# Minibinder design against a Hyphomicrobiales glutathione S-transferase

The target was a glutathione S-transferase from Hyphomicrobiales, or possibly one domain of it.

Target sequence: MHRKGIADSKLALGEFMRIKGSSPWLAGDALSIADLYLAPSFAYVTKTPHKDEFLALPGVKEWWSKVEALDSFKTTAP

Starting minibinder: PPPFETMVESDEDAKRHFQEPRRLPDEVLERPDPDDEEIEEAVARLAEALEAKGPPRRLRELLVQMFAGVLRMYEQ

Co-folded model of the target and the binder:
Amino acid sequence: MHRKGIADSKLALGEFMRIKGSSPWLAGDALSIADLYLAPSFAYVTKTPHKDEFLALPGVKEWWSKVEALDSFKTTAP
Amino acid sequence: PPPFETMVESDEDAKRHFQEPRRLPDEVLERPDPDDEEIEEAVARLAEALEAKGPPRRLRELLVQMFAGVLRMYEQ
């Protein structure tokens, strides 16, 4: 159960980062609703023991750093 | 290719948009021990919301997959 959830989440996040490529945000140069929907889900990941294996995926740490810096995220994060 | 319509232009704009995406996982993950039926219902609600908002199909599918996966990671 838990391992399937981990595997599915890692696959999805890896694909997000592949689509993002070298852009600062998921949909390009500007923050979009894709980032806003992904961010709360990843916030819950960061509360689990598995956080580091997700952050190790290419691009994730850089993206998450930008999300964490958003004032709007800080005031609405779980 | 052009960005989809739901581009966010500022932190204040993002704050208005965060309320809904945050509320969906909170409604499930605040409960102890969500069962498969509760997870499937929450996933269906997210999929419906995303269809109404208009992101490209590929992004919608990935958002749904990530959301479902995270819910299944959470054990109460």
């Amino acid at each position: 159960m838990h391992r399937k959830g981990i595997a599915d989440s890692k696959l999805a996040l890896g694909e997000f980062m592949r689509i993002k490529g070298s852009s600062p945000w998921l949909a390009g140069d500007a923050l979009s609703i894709a980032d806003l929907y992904l961010a709360p889900s990843f916030a819950y990941v960061t509360k689990t023991p598995h956080k580091d294996e997700f952050l190790a995926l290419p691009g994730v740490k850089e993206w998450w750093s930008k999300v964490e810096a958003l004032d709007s995220f800080k005031t609405t994060a779980p | 290719p052009p960005p989809f319509e739901t581009m966010v232009e500022s932190d204040e704009d993002a704050k208005r948009h965060f309320q809904e995406p945050r509320r969906l996982p909170d409604e499930v993950l605040e409960r102890p021990d969500p069962d498969d039926e509760e997870i499937e219902e929450a996933v269906a609600r997210l999929a419906e919301a995303l269809e109404a908002k208009g992101p490209p199909r590929r992004l919608r599918e990935l958002l749904v997959q990530m959301f479902a996966g995270v819910l299944r990671m959470y054990e109460q």

All structures and binding effects here are model predictions, and experiments might show something different.

1. The first mutant replaced the binder's Thr6 with Leu and Pro21 with Ala, and it far outperformed the starting design in silico. Residue 6, in the opening loop, left the target's Ile33 and only grazed its Leu31 and Ser32. Residue 21, in helix 1, stayed against the target's Tyr37 but no longer met its Leu36, while the binder's Lys15 and Gln19 reached the target's Thr76. Proline lacks the amide hydrogen that a helix uses for hydrogen bonding, so alanine may have let helix 1 settle better, although neither replacement was tested alone. Both were carried forward, making this mutant the current lead.

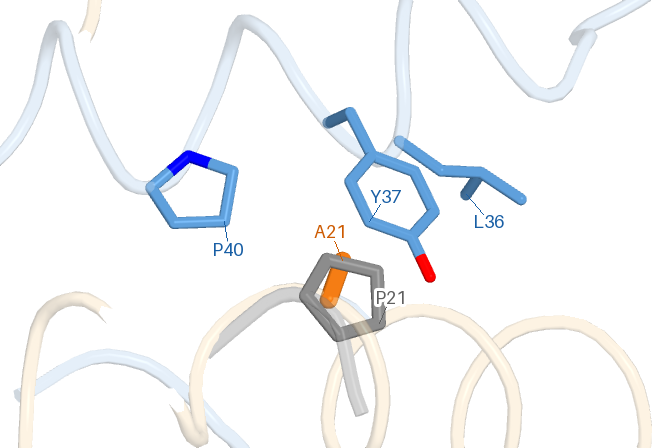
Pro21 to Ala near the target's Leu36, Tyr37 and Pro40, with the old side chain in gray, the new one in orange and target residues in blue. Throughout, dashed lines are the polar contacts of just the one model drawn; the text counts only contacts that most of the models share.

2. Lys15 to Arg and Gln19 to Glu, both in helix 1, left predicted binding about the same. Both positions still touched the target's Thr76, and the arginine also reached its Ser72. Neither formed a salt bridge, which may explain why a different basic group and an added negative charge mattered little. The current lead was kept.

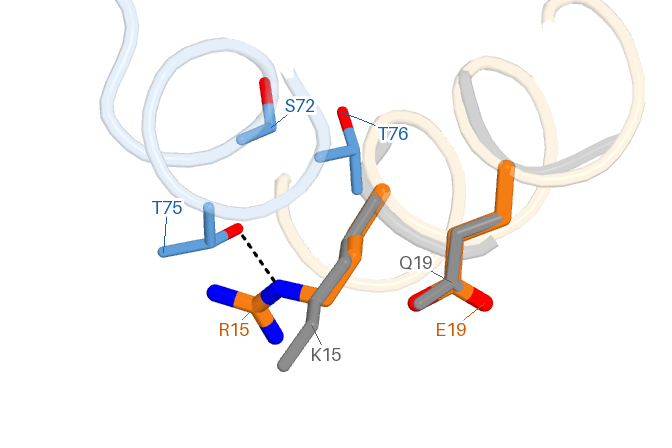
Lys15 to Arg and Gln19 to Glu, with the target's Ser72, Thr75 and Thr76.

3. With Ala21 to His and Arg58 to Ala, predicted binding was much weaker than for the current lead. Arg58, in helix 3, had formed a salt bridge with the target's Glu15, whereas alanine made no lasting contact. His21 still met the target's Tyr37, but neighboring helix 1 contacts rearranged. The missing charge pair and crowding by the histidine ring were both plausible causes, and the mutant was dropped.

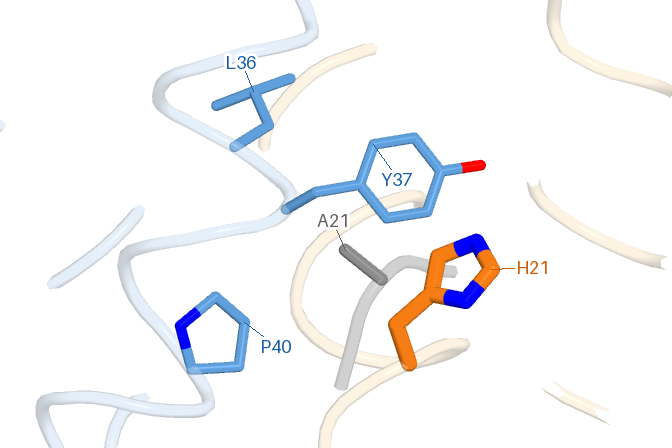
Ala21 to His, with the target's Leu36, Tyr37 and Pro40.

4. His17 to Arg together with Arg22 to Pro was predicted to be very harmful. Arg17 kept the contact with the target's Leu36 and added its Ile33. Arg22 had lain along the target's Pro40, Thr76 and Pro78 and hydrogen-bonded to the backbone of Thr76 and Ala77, but proline touched only the target's Tyr37. The binder's Arg23 took over the bond to Thr76, while its Pro25 and Asp26 lost the target's Tyr44. This suggested that a mid-helix proline had displaced helix 1. Neither replacement was kept.

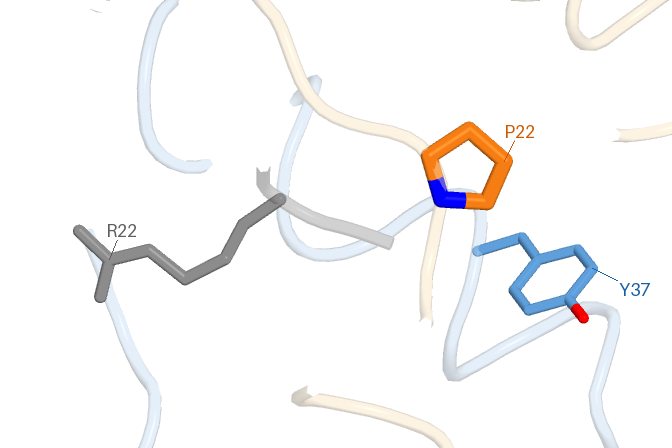
Arg22 to Pro near the target's Tyr37, with the old binder superimposed on the new pose.

5. A mutant carrying Lys15 to Leu and Leu62 to Val underperformed the current lead in silico. Residue 15 moved from the target's Thr76 to its Thr75. Val62, in helix 3, touched the same target residues as leucine had: Ala12, Glu15 and Phe16. Nearby, however, the binder's Gln65 lost its hydrogen bond to the backbone of the target's Asp8, and its Met66 lost the target's Phe42. Valine is shorter and less suited to helices, so it may have altered how helix 3 sat. The mutant was set aside.

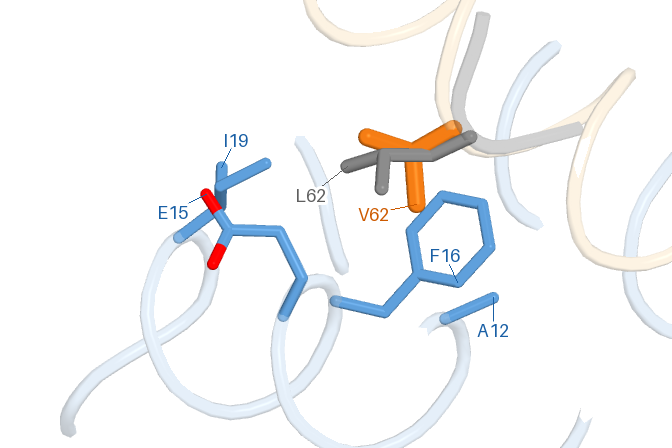
Leu62 to Val, with the target's Ala12, Glu15, Phe16 and Ile19.

6. Replacing Leu50 with Phe and Arg58 with Ser was predicted to impair binding. Phe50, in helix 2, stayed against the target's Tyr37, but the binder's Leu46 and Lys53 lost hold of that ring, perhaps pushed away by the larger side chain. Serine, like alanine in mutant 3, could not replace the salt bridge from Arg58 to the target's Glu15. The current lead stayed in place.

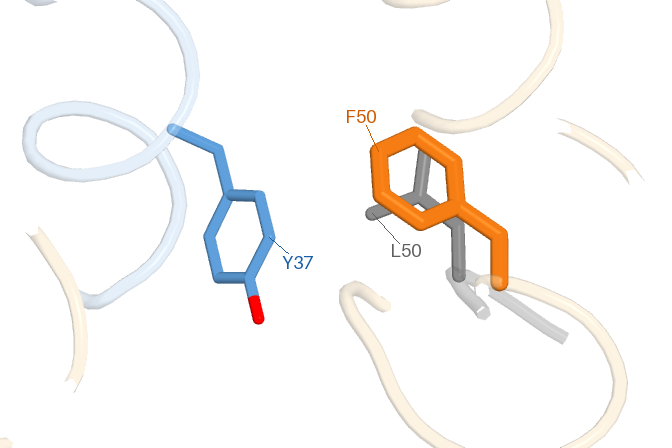
Leu50 to Phe beside the target's Tyr37.

7. Asp26 to Tyr with Leu50 to Arg made predicted binding far weaker. Asp26, in helix 1, had hydrogen-bonded to the target's Tyr44, and tyrosine gave up that bond for contact with the target's Pro78. Arg50 still touched the target's Tyr37, but the binder's Leu46 again lost it. The pair seemed to have cost both a polar anchor and some close hydrophobic packing, and it was not carried forward.

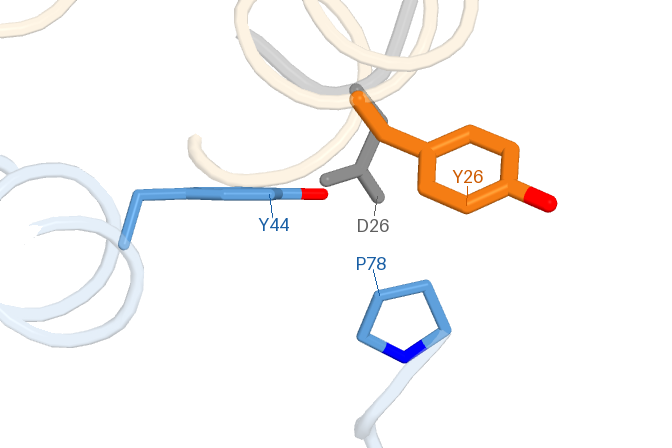
Asp26 to Tyr, with the target's Tyr44 and Pro78.

8. Leu50 to Glu and Gln65 to Lys were predicted to be strongly harmful in combination. Glu50 put a negative charge against the target's Tyr37, and once more the binder's Leu46 lost contact there, suggesting that leucine fitted this cluster particularly well. Gln65, in helix 3, had hydrogen-bonded to the backbone of the target's Asp8 and rested against its Ala12, whereas lysine only brushed Ala12. The current lead was retained.

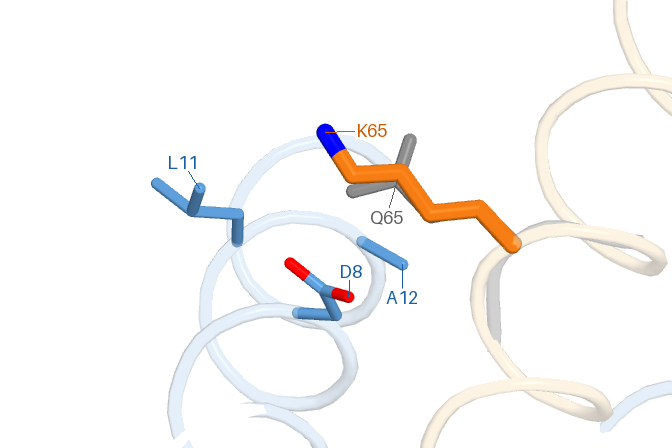
Gln65 to Lys, with the target's Asp8, Leu11 and Ala12.

9. His17 to Thr plus Gln65 to Asp was predicted to be harmless, though no better than the current lead. Thr17 kept the target's Leu36 and added its Tyr37. Asp65 lost the bond to the target's Asp8, as lysine had, while the binder's Gly69 gained a backbone hydrogen bond to the target's Ser9. The Gln65 bond therefore looked dispensable, or at least replaceable, which made Glu50 the likelier problem in mutant 8. Neither replacement was adopted.

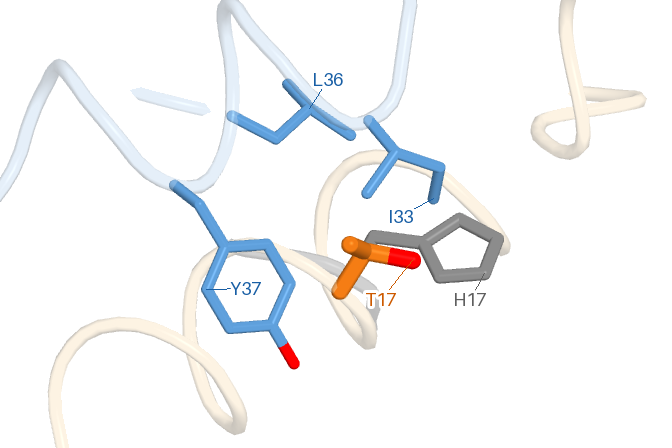
His17 to Thr, with the target's Ile33, Leu36 and Tyr37.

10. The mutant with Ala21 to Tyr and Leu62 to Tyr underperformed by a wide margin in silico. Tyr21 touched the target's Leu36 as well as its Tyr37, and Tyr62 kept the target's Ala12, Glu15 and Phe16. No contact was lost, so the contacts did not explain the result. The rings may have been too bulky, or their hydroxyls poorly placed, at sites that had held smaller aliphatic side chains. The mutant was discarded.

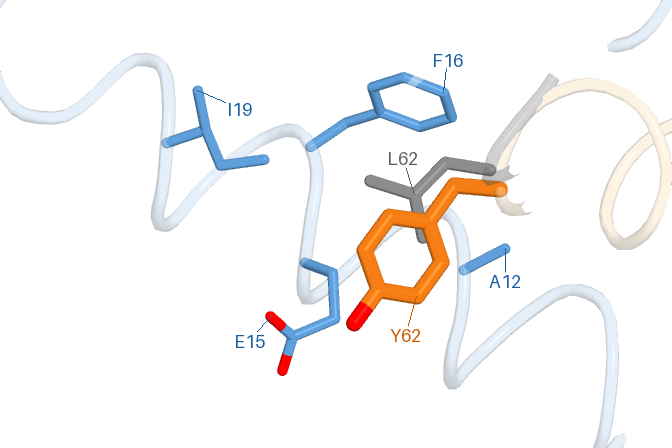
Leu62 to Tyr, with the target's Ala12, Glu15, Phe16 and Ile19.

11. Pro1 to Ser with Phe18 to Tyr was predicted to improve binding. Residue 1 made no stable target contact in either form. Residue 18, in helix 1, kept the target's Phe73 and Thr76 but exchanged its Leu36, Leu70 and Ser72 for Ala39 and Pro40. At the far end of the binder, Met73 gained the target's Thr48 and His50, and Glu75 reached the target's Met1. The reseated aromatic ring was the likelier source of the gain, although its hydroxyl formed no evident hydrogen bond and Ser1 was not tested separately. With both replacements, this mutant became the current lead.

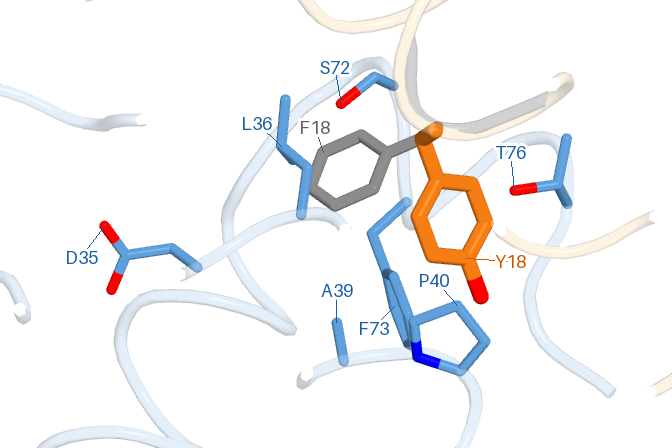
Phe18 to Tyr, with target residues including Leu36, Ala39, Pro40, Phe73 and Thr76.

12. Predicted binding was essentially unchanged by Gln19 to Lys and Glu20 to Val. Gln19 had only grazed the target's Thr76, and lysine made no lasting contact. Residue 20 skimmed the target's Tyr37 as either glutamate or valine. These helix 1 positions apparently lay at the rim of the interface, consistent with the tolerance of Glu19 in mutant 2. The current lead did not change.

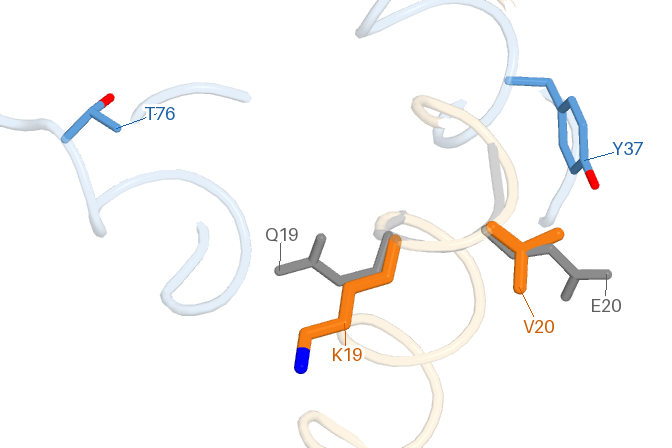
Glu20 to Val and Gln19 to Lys, with the target's Tyr37 and Thr76.

13. Tyr18 to Gln and Asp26 to Glu gave weaker predicted binding than the current lead. Tyrosine had nestled among the target's Ala39, Pro40, Phe73 and Thr76, while glutamine only lightly touched its Leu36, Ser72, Phe73 and Thr76. Glu26 kept the negative charge but lost the hydrogen bond to the target's Tyr44, suggesting that side-chain length mattered there. Either loss could have contributed, and the pair was dropped.

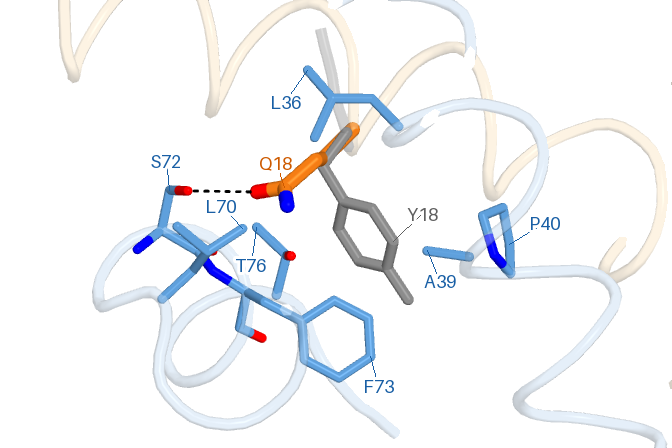
Tyr18 to Gln, with target residues including Ala39, Pro40, Phe73 and Thr76.

14. Changing Arg22 to Trp and Glu30 to Asp was predicted to be harmful. Residue 30, in helix 1, had no steady target contact before or after. Tryptophan spread across the target's Pro40, Ala43, Tyr44, Phe73, Ala77 and Pro78, but it lost arginine's hydrogen bond to the backbone of the target's Thr76. The binder's Tyr18 also lost the target's Pro40. Broader contact apparently did not make up for that bond and the disturbed packing, and the current lead stood.

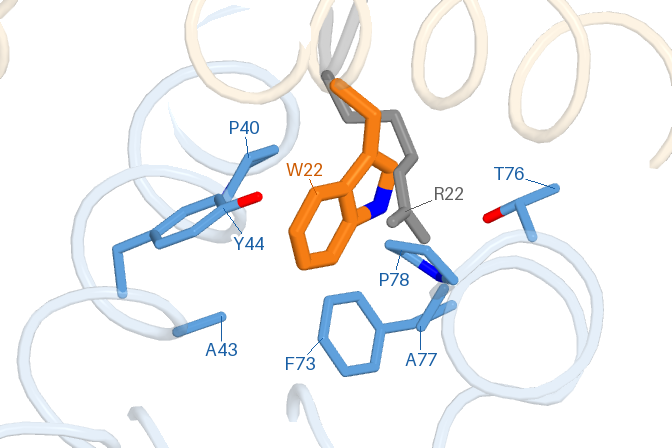
Arg22 to Trp, with target residues including Pro40, Tyr44, Phe73, Thr76 and Pro78.

15. Pro2 to Val combined with Tyr18 to Gln underperformed in silico. Val2, in the opening loop, met the target's Ala27 more firmly than proline had. Gln18 touched the target's Leu36 and Phe73 but gave up its Ala39, Pro40 and Thr76. Glutamine had now accompanied weaker predicted binding with different partner replacements, supporting the inference that this largely nonpolar site preferred an aromatic ring. The mutant was not kept.

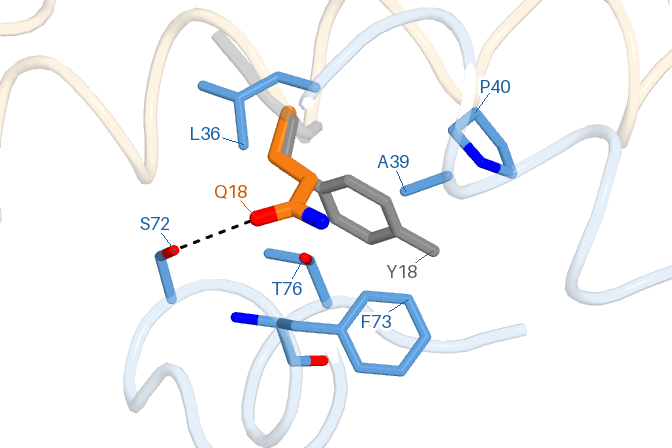
Tyr18 to Gln, with target residues including Leu36, Ala39, Pro40 and Phe73.

16. His17 to Trp and Leu29 to Glu were predicted to impair binding severely. Trp17 touched the target's Ile33 and Leu36, as histidine had, but the binder's Val8 lost Leu36 and its Lys53 lost the target's Tyr37, hinting at crowding. Glu29, in helix 1, remained against the target's Tyr44, placing a carboxylate where leucine had offered a nonpolar surface. Their effects could not be separated, and both were left out.

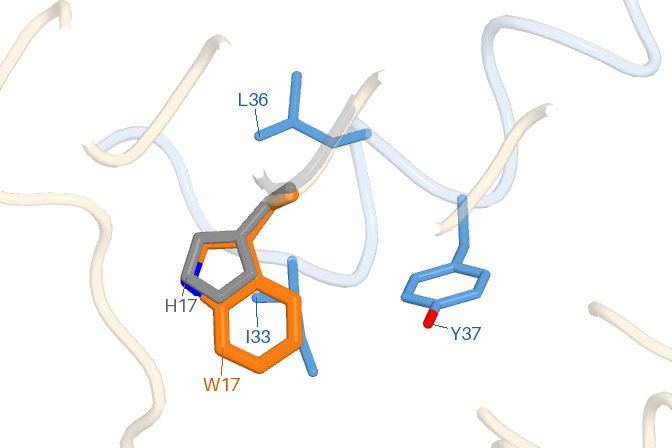
His17 to Trp, with the target's Ile33, Leu36 and Tyr37.

17. For Ala21 to Glu with Leu59 to Lys, predicted binding was far weaker than for the current lead. Ala21 had sat against the target's Tyr37, and Leu59, in helix 3, against its Phe16 and Ile19. The mutant could not be placed reliably on the target, so its new contacts were unknown. Introducing charges at these hydrophobic contacts was a plausible cause, and the mutant was dropped.

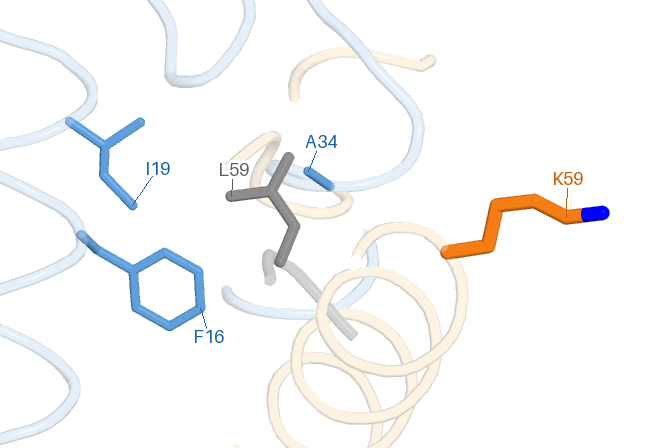
Leu59 to Lys, with the mutant overlaid on the earlier design's pose beside the target's Phe16, Ile19 and Ala34.

The best design overall was mutant 11, carrying Pro1 to Ser, Thr6 to Leu, Phe18 to Tyr and Pro21 to Ala. It far outperformed the starting design in silico, and its interface was predicted with confidence.

Final sequence: SPPFELMVESDEDAKRHYQEARRLPDEVLERPDPDDEEIEEAVARLAEALEAKGPPRRLRELLVQMFAGVLRMYEQ

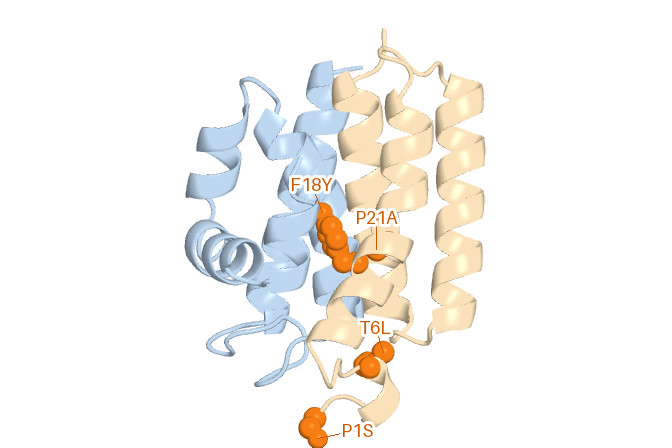
The final complex, with the target in pale blue, the binder in pale orange and side chains that differ from the start as orange spheres.

The predictions favored a closely fitted hydrophobic interface, although paired replacements left each position's share uncertain. They favored an aromatic at binder position 18, with Tyr the best tried, against the target's Ala39, Pro40 and Phe73. The target's Tyr37 was best served by a small Ala21 and by Leu50. Leucine was also preferred at binder position 29, against the target's Tyr44, and at 59 and 62, around the target's Phe16. The binder's Leu46, Leu63, Met66, Val70, Met73 and Tyr74 contributed further contacts but were never varied.

The favored polar anchors were the binder's Arg22 to the backbone of the target's Thr76, Asp26 to its Tyr44, and Arg58 to its Glu15. Binder positions 19 and 20 tolerated change, as did Arg at 15 and the pairing of Thr17 with Asp65. The predictions argued against proline at 21 or 22, bulky side chains at 17, 21, 50 or 62, charges at the hydrophobic contacts, and trading a polar anchor for more surface contact.